# Tuning a minibinder against a DUF5348 domain

A tryptophan stands out from a short helix of the DUF5348 domain-containing protein from Eubacteriales, offering a broad ring for a partner to lean on. It belongs to the site addressed here by a helical minibinder of 87 residues. All structures and binding effects below are computed, not measured.

Target sequence: MESDQVFEDYNMYNYGDVIRLETDWYEKNGFPFKRGSCYKVKYQYFDWVITDRGSFSIEDVKKV

Starting binder: PSLEELKALANKMISDVLKVIAKSPDLENILRLGKEYGDKMSLETAKRVSKVFHETVKNATSLSEEQKIYAYDFIIWLLKRAIKLAQ

Predicted structure:
């Protein structure tokens, strides 16, 4: 219940939007994605943002 | 699962990712593969195999930058899926 609210808005991110990674979770887990790096959005897939560099959970990013 | 089982699983997952890319470099197919694996394992196993997967991919000189990006997409989806299901 508490985690499902985000799935009701599948249009938070659109092609061409720029997002910034707001967590160090990815680099802590060995991924080459540093907190503060920016990525260009290709599209949103459920609670995920798809970019040319990788896919990030929408909870981990902010629209710039 | 033992370390040897985790290594075997990580190698199998890399092979599956490469097979998907070779047939169709469709990002949604990579994410689907990650979900399929994540649905079948506990969060603890997912975290452990992800670490082995990363070490294998990082050290694999045979993987192109593009292949590594797809591999990262796959394991990110797997981890986040396993976390979601554990809630």
């Amino acid at each position: 219940m508490e985690s499902d609210q985000v799935f009701e808005d599948y249009n938070m991110y659109n092609y061409g939007d720029v997002i910034r990674l707001e967590t160090d979770w990815y680099e802590k887990n060995g991924f080459p994605f540093k907190r503060g790096s920016c990525y260009k959005v290709k599209y949103q897939y459920f609670d995920w943002v798809i970019t040319d560099r990788g896919s990030f959970s929408i909870e981990d990013v902010k629209k710039v | 699962p033992s370390l040897e089982e985790l290594k075997a699983l990580a190698n199998k997952m890399i092979s599956d990712v490469l097979k998907v890319i070779a047939k169709s470099p469709d990002l949604e197919n990579i994410l689907r593969l990650g979900k399929e694996y994540g649905d079948k394992m506990s969060l603890e196993t997912a975290k452990r195999v992800s670490k082995v997967f990363h070490e294998t991919v990082k050290n694999a000189t045979s993987l192109s930058e593009e292949q590594k990006i797809y591999a990262y997409d796959f394991i990110i989806w797997l981890l986040k899926r396993a976390i979601k299901l554990a809630q």

Each round mutates the parent sequence, meaning the best design so far, and is judged against it.

## Lys80 to Tyr and Lys84 to Glu

What happens when the binder's fourth helix trades Lys80 for Tyr and Lys84 for Glu? Lys80 rests against target Trp25 and forms a salt bridge with target Asp60, while Lys84 has no steady partner.

The variant comes out behind in the prediction and cannot be placed reliably on the target. Losing the salt bridge is a plausible cause, though either mutation could contribute.

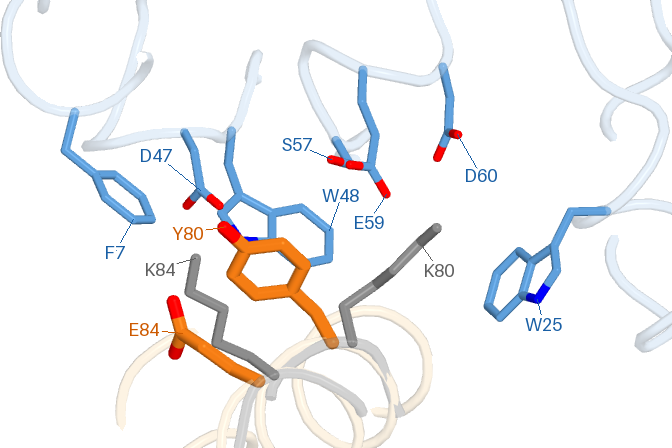
Lys80 to Tyr and Lys84 to Glu, overlaid on the parent's pose near target Trp25 and Asp60, with old side chains gray, new ones orange and target residues blue. Throughout, dashed lines are the polar contacts of just the one model drawn; some don't hold up in repeat predictions, and the text doesn't count them.

## His54 to Lys and Lys80 to Tyr

How does Lys80 to Tyr fare alongside His54 to Lys? His54, on the binder's third helix, hydrogen bonds to the target backbone at Asn29 and Gly30 and touches Gly30 and Phe31.

This is a predicted loss, again without a dependable binding geometry. Tyr80 is the common suspect, but neither round tests it alone.

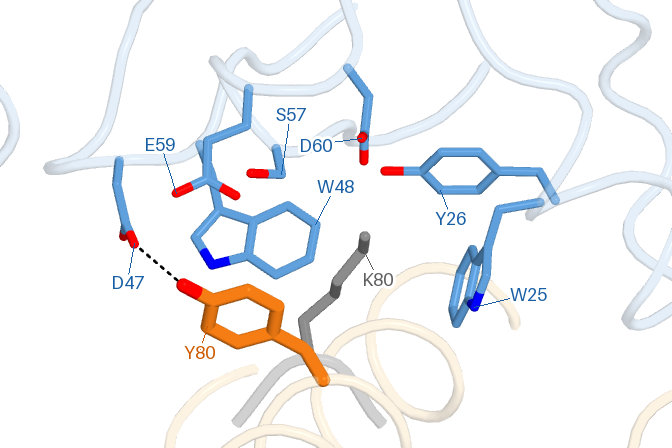
Lys80 to Tyr beside target Trp25, Trp48 and Asp60.

## Asp73 to Asn and Ile76 to Ala

What about Asp73 to Asn together with Ile76 to Ala? Binder Asp73 hydrogen bonds to the backbone of target Ser55, and Ile76 sits among target Tyr26, Phe31 and Trp48.

The result is expected to be a weaker binder, and its placement is uncertain. Alanine probably leaves a gap among the rings, although the lost charge may matter too.

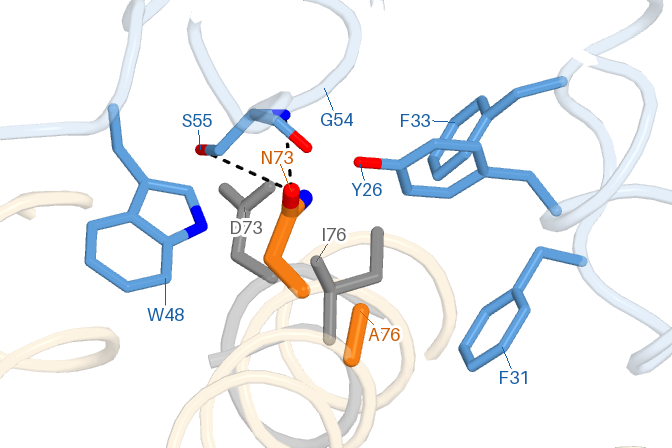
Ile76 to Ala and Asp73 to Asn, with target Tyr26, Phe31, Trp48 and Ser55.

## Ile69 to Ala

What does shortening Ile69 to Ala do? This residue of the binder's fourth helix lies against Arg53 in a target loop.

The prediction puts it behind the parent sequence. No clear docking arrangement emerges, which suggests that nonpolar contact with the arginine helps seat the helix.

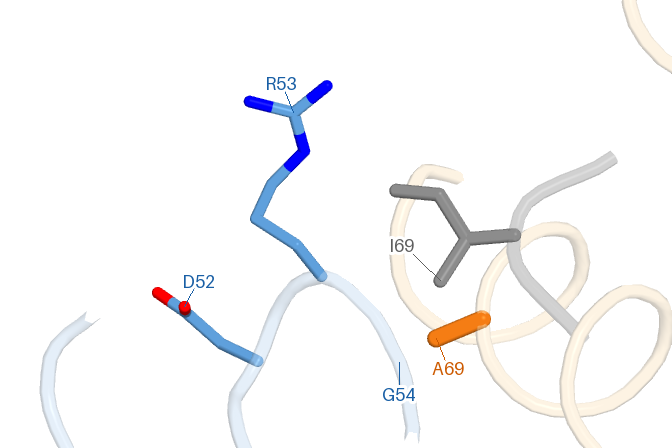
Ile69 to Ala near target Asp52, Arg53 and Gly54.

## Leu27 to Glu and Ile75 to Met

How does the interface take Leu27 to Glu with Ile75 to Met? Leu27, on the binder's second helix, touches target Ile50, and Ile75 touches target Phe31.

The pair brings a large predicted gain and becomes the parent sequence. Both new residues keep the old partners, while binder Glu28 now meets target Tyr43 and binder Asp73 settles against target Ser55. The binder may sit better overall, but the credit cannot be divided between the mutations.

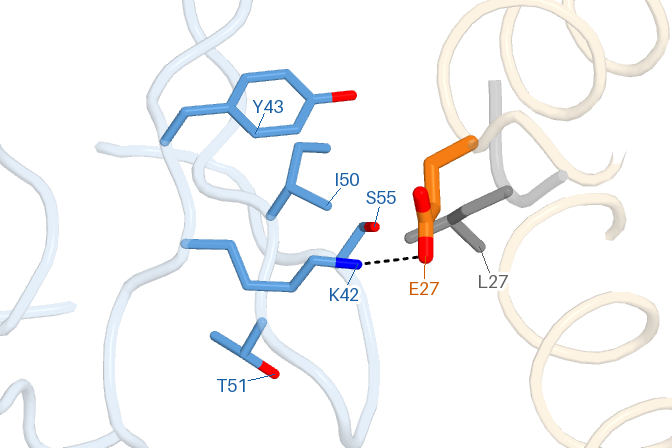
Leu27 to Glu near target Tyr43 and Ile50.

## Glu27 to Phe and Ile83 to Glu

What follows from Glu27 to Phe and Ile83 to Glu? In the parent sequence, these positions contact target Ile50 and Trp25, respectively.

This variant comes out ahead in the prediction, and both mutations carry forward. Phe27 spreads across target Tyr45, Trp48, Ile50 and Ser55, while Glu83 stays against Trp25 and adds a hydrogen bond to it. Contacts with target Tyr43 and Phe33 drop away. A ring plausibly suits the largely hydrophobic strand surface, and a carboxylate can accept a bond from tryptophan's ring NH, so either change could help.

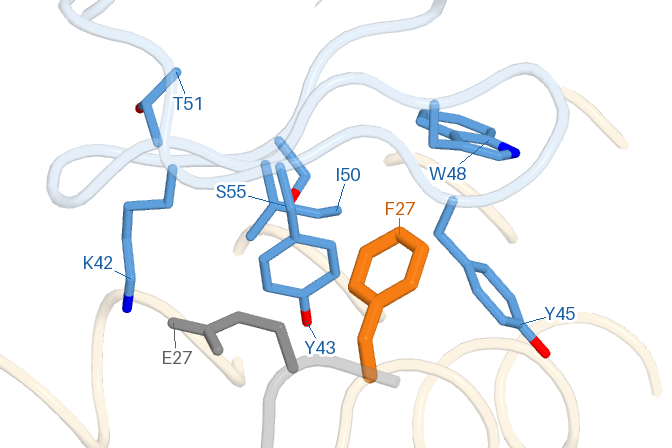
Glu27 to Phe among target Tyr45, Trp48, Ile50 and Ser55.

## Phe27 to Trp and His54 to Ser

Where do Phe27 to Trp and His54 to Ser lead? The binder's Phe27 covers the strand patch around target Ile50, and its His54 holds the target loop from Asn29 to Phe31.

Predicted binding is about level, so the parent sequence stays. Trp27 covers the same patch and hydrogen bonds to target Ser55. Ser54 retains only target Gly30, but binder Ser50 picks up the backbone bond to Asn29. Both mutations may be tolerated, or their effects may cancel.

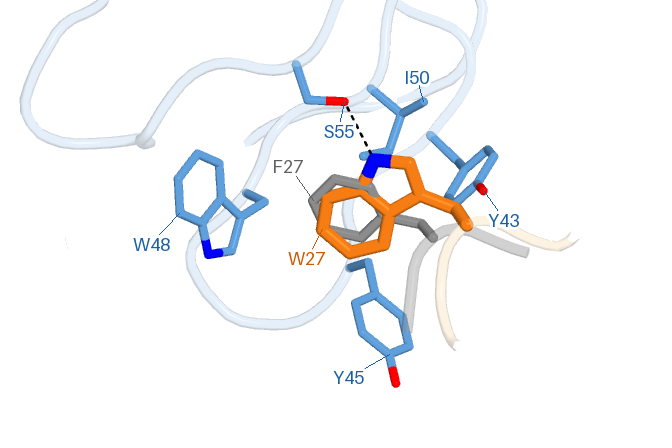
Phe27 to Trp with target Tyr45, Trp48, Ile50 and Ser55.

## Ile69 to Val and Ile76 to Trp

What if one isoleucine shrinks and another grows, with Ile69 to Val and Ile76 to Trp? Binder Ile69 touches target Arg53, and Ile76 now nestles among target Trp25, Tyr26, Phe31 and Trp48.

A large predicted loss follows. Val69 still reaches Arg53. Trp76 gives up Trp48 and extends to target Ser55, Phe56 and Ser57, bonding to the Ser55 backbone, while binder Leu31 loses target Tyr45. The bulky ring may shift the binder out of position, though a cost from valine cannot be excluded.

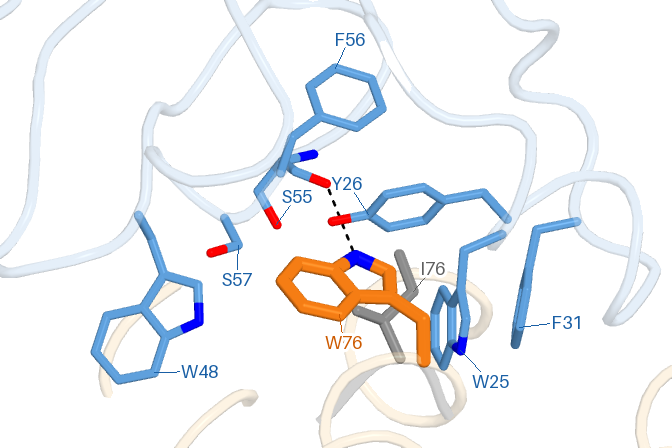
Ile76 to Trp amid target Trp25, Tyr26, Phe31, Trp48 and Ser55.

## Asp73 to Glu

Does the extra carbon of Asp73 to Glu make a difference? In the parent sequence, Asp73 hydrogen bonds to both the backbone and the side chain of target Ser55.

The longer version is expected to be a weaker binder. Glu73 keeps those bonds and presses against target Gly54 and Ser55, but binder Ile69 parts from target Arg53. Accommodating the added length may nudge this end of the helix away.

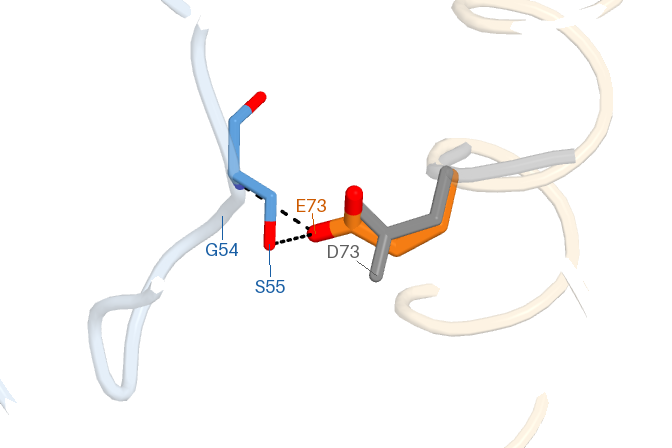
Asp73 to Glu beside target Gly54 and Ser55.

## Lys80 to Trp

How does Lys80 to Trp play out on its own? The binder's lysine lies along target Trp25 and Trp48 and pairs its charge with target Asp60.

It falls far behind in the prediction. Trp80 touches both target tryptophans but cannot form the salt bridge, and binder Ile76 loses Trp25. The missing charge is a likely cause, perhaps compounded by bulk.

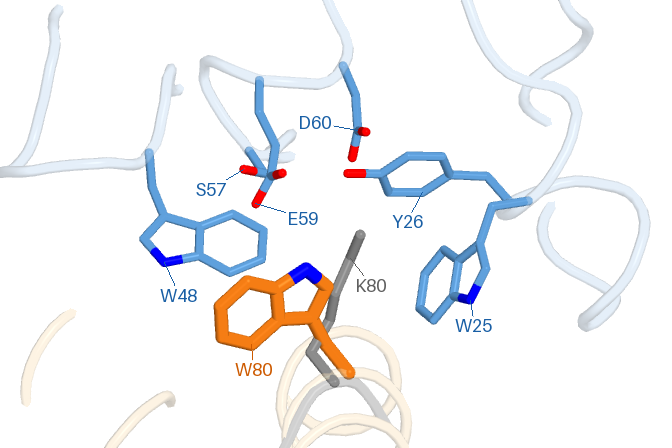
Lys80 to Trp with target Trp25, Trp48 and Asp60.

## Lys80 to Leu

And what of the slimmer substitution Lys80 to Leu? The same contacts with target Trp25, Trp48 and Asp60 are in play.

Here too the predicted loss is large. Leu80 keeps both tryptophan contacts, and only the salt bridge disappears. With two very different uncharged side chains faring alike, the charge pair looks like the important feature.

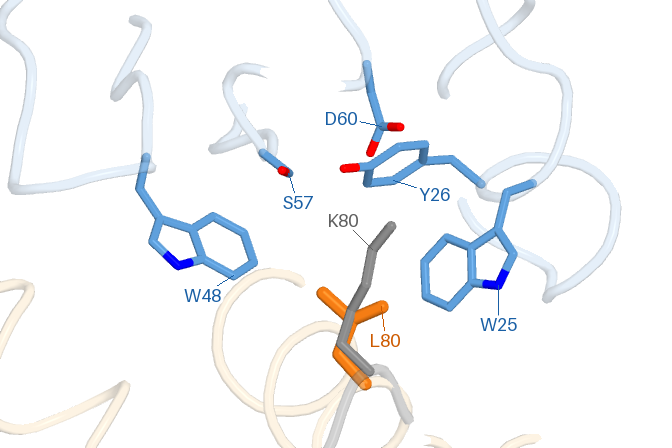
Lys80 to Leu near target Trp25, Trp48 and Asp60.

## Trp77 to Ala

What is the effect of Trp77 to Ala? This tryptophan on the binder's fourth helix leans on target Trp48.

The variant is expected to be a much stronger binder and becomes the parent sequence. Ala77 only grazes Trp48 and no new interactions appear, so the contacts do not explain the result. One possibility is that the large ring crowds its neighbors at the interface.

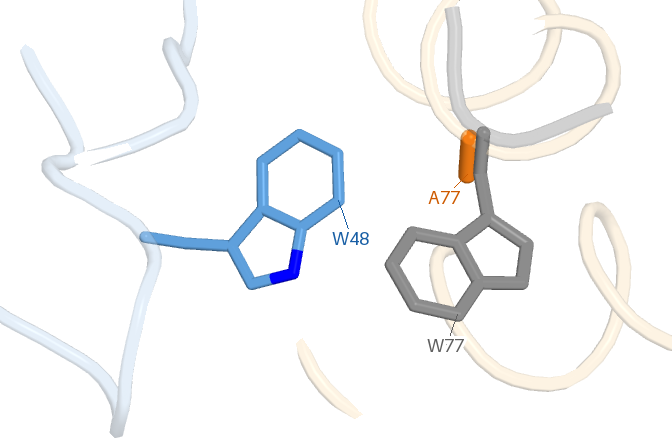
Trp77 to Ala next to target Trp48.

## Phe27 to Tyr and Asp73 to Lys

How do Phe27 to Tyr and Asp73 to Lys work together? Binder Phe27 spans target Tyr45, Trp48, Ile50 and Ser55, and Asp73 bonds to that same serine.

They come out far behind in the prediction. Tyr27 holds on to Ile50 alone, and binder Leu31 loses target Tyr45. Lys73 still bonds to Ser55, but its backbone partners become target Thr51 and Gly54. Thinner packing over the strands may be responsible, and either mutation could cause it.

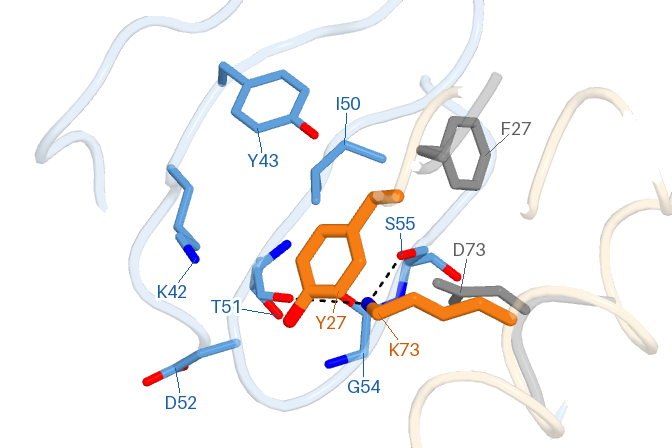
Phe27 to Tyr and Asp73 to Lys, with target Ile50, Thr51, Gly54 and Ser55.

## Glu28 to Lys and His54 to Leu

What comes of Glu28 to Lys with His54 to Leu? Binder Glu28 touches target Tyr45, while His54 lies on the Asn29 to Phe31 loop of the target and bonds to its backbone.

The prediction is essentially unchanged, and the parent sequence is kept. Lys28 still meets Tyr45, and Leu54 rests on Gly30 and Phe31 without hydrogen bonds. Binder Lys58 now bonds to the Gly30 backbone, and binder Tyr72 and Ala77 reach target Phe33 and Trp48, respectively, which may compensate.

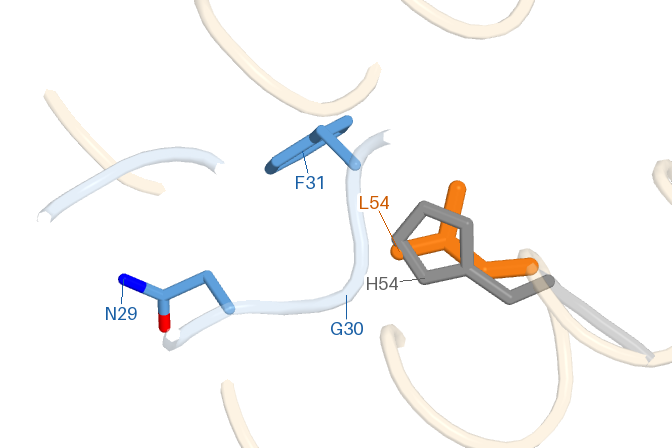
His54 to Leu beside target Asn29, Gly30 and Phe31.

## Asp73 to Asn

What does Asp73 to Asn do alone? It keeps the size but removes the charge of the binder residue that bonds to target Ser55.

The outcome is a predicted loss. Asn73 preserves the bonds and lies against target Gly54 and Ser55, and binder Glu28 and Leu31 gain target Tyr43 and Ser55, respectively. However, binder Phe27 slips off target Tyr45, Trp48 and Ser55. Taken with the glutamate result, this suggests that both length and charge help position the binder.

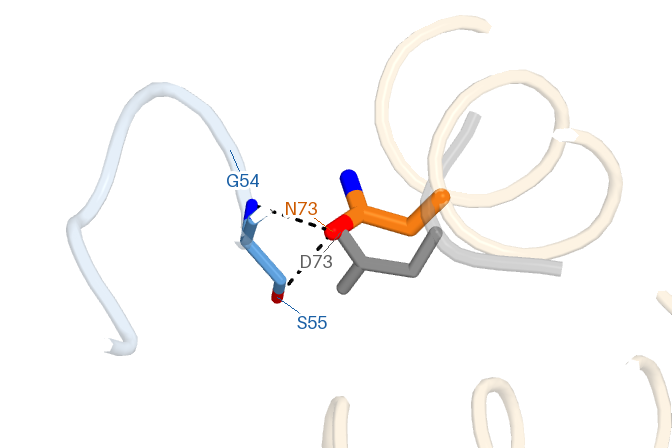
Asp73 to Asn near target Gly54 and Ser55.

## Ile76 to Tyr

How does Ile76 to Tyr suit an aromatic neighborhood? The binder's isoleucine is surrounded by target Trp25, Tyr26, Phe31 and Trp48.

This design is expected to be a much weaker binder. Tyr76 touches the same residues, so contacts alone give no explanation. As with tryptophan, a rigid ring may be too large for the space.

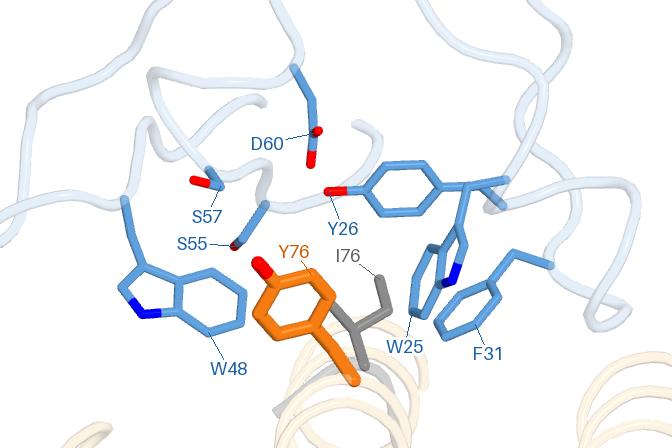
Ile76 to Tyr among target Trp25, Tyr26, Phe31 and Trp48.

## What this target wants from a binder

The best design of the series is the Trp77 to Ala variant, which comes out far ahead of the start in the prediction and has a confidently modelled interface. Relative to the start, it carries Leu27 to Phe, Ile75 to Met, Trp77 to Ala and Ile83 to Glu.

Final binder: PSLEELKALANKMISDVLKVIAKSPDFENILRLGKEYGDKMSLETAKRVSKVFHETVKNATSLSEEQKIYAYDFMIALLKRAEKLAQ

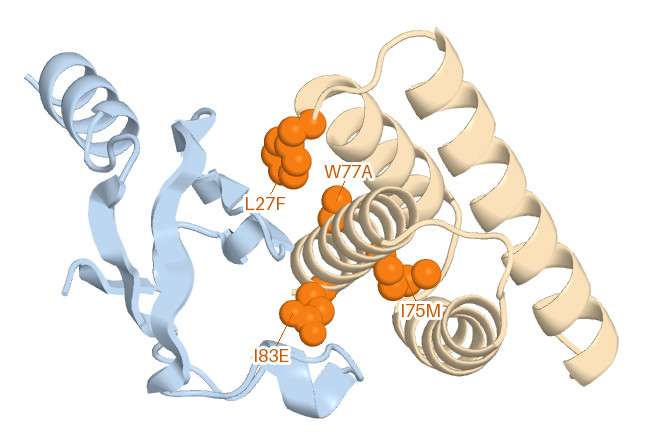
The final complex, with the target pale blue, the binder pale orange and side chains that differ from the start as orange spheres.

The predictions favor a binder whose fourth helix lays nonpolar side chains against the target's aromatic cluster. Ile76 sits at the center, with Tyr72, Met75 and Leu79 around target Phe31, Ile69 against target Arg53 and a small residue at position 77. Polar binder residues flank this core: a positive Lys80 for target Asp60, a short, negative Asp73 for target Ser55, and Glu83 bonding to target Trp25. On the second helix, Phe27, or perhaps Trp, covers the target's strands beside Leu31. The support for Phe27, Met75 and Glu83 comes only from paired mutations, as does the apparent tolerance at binder positions 28 and 54.

The predictions disfavor an uncharged residue at binder position 80, a large ring at 76, tryptophan at 77, alanine at 69, and a longer or neutral replacement for Asp73.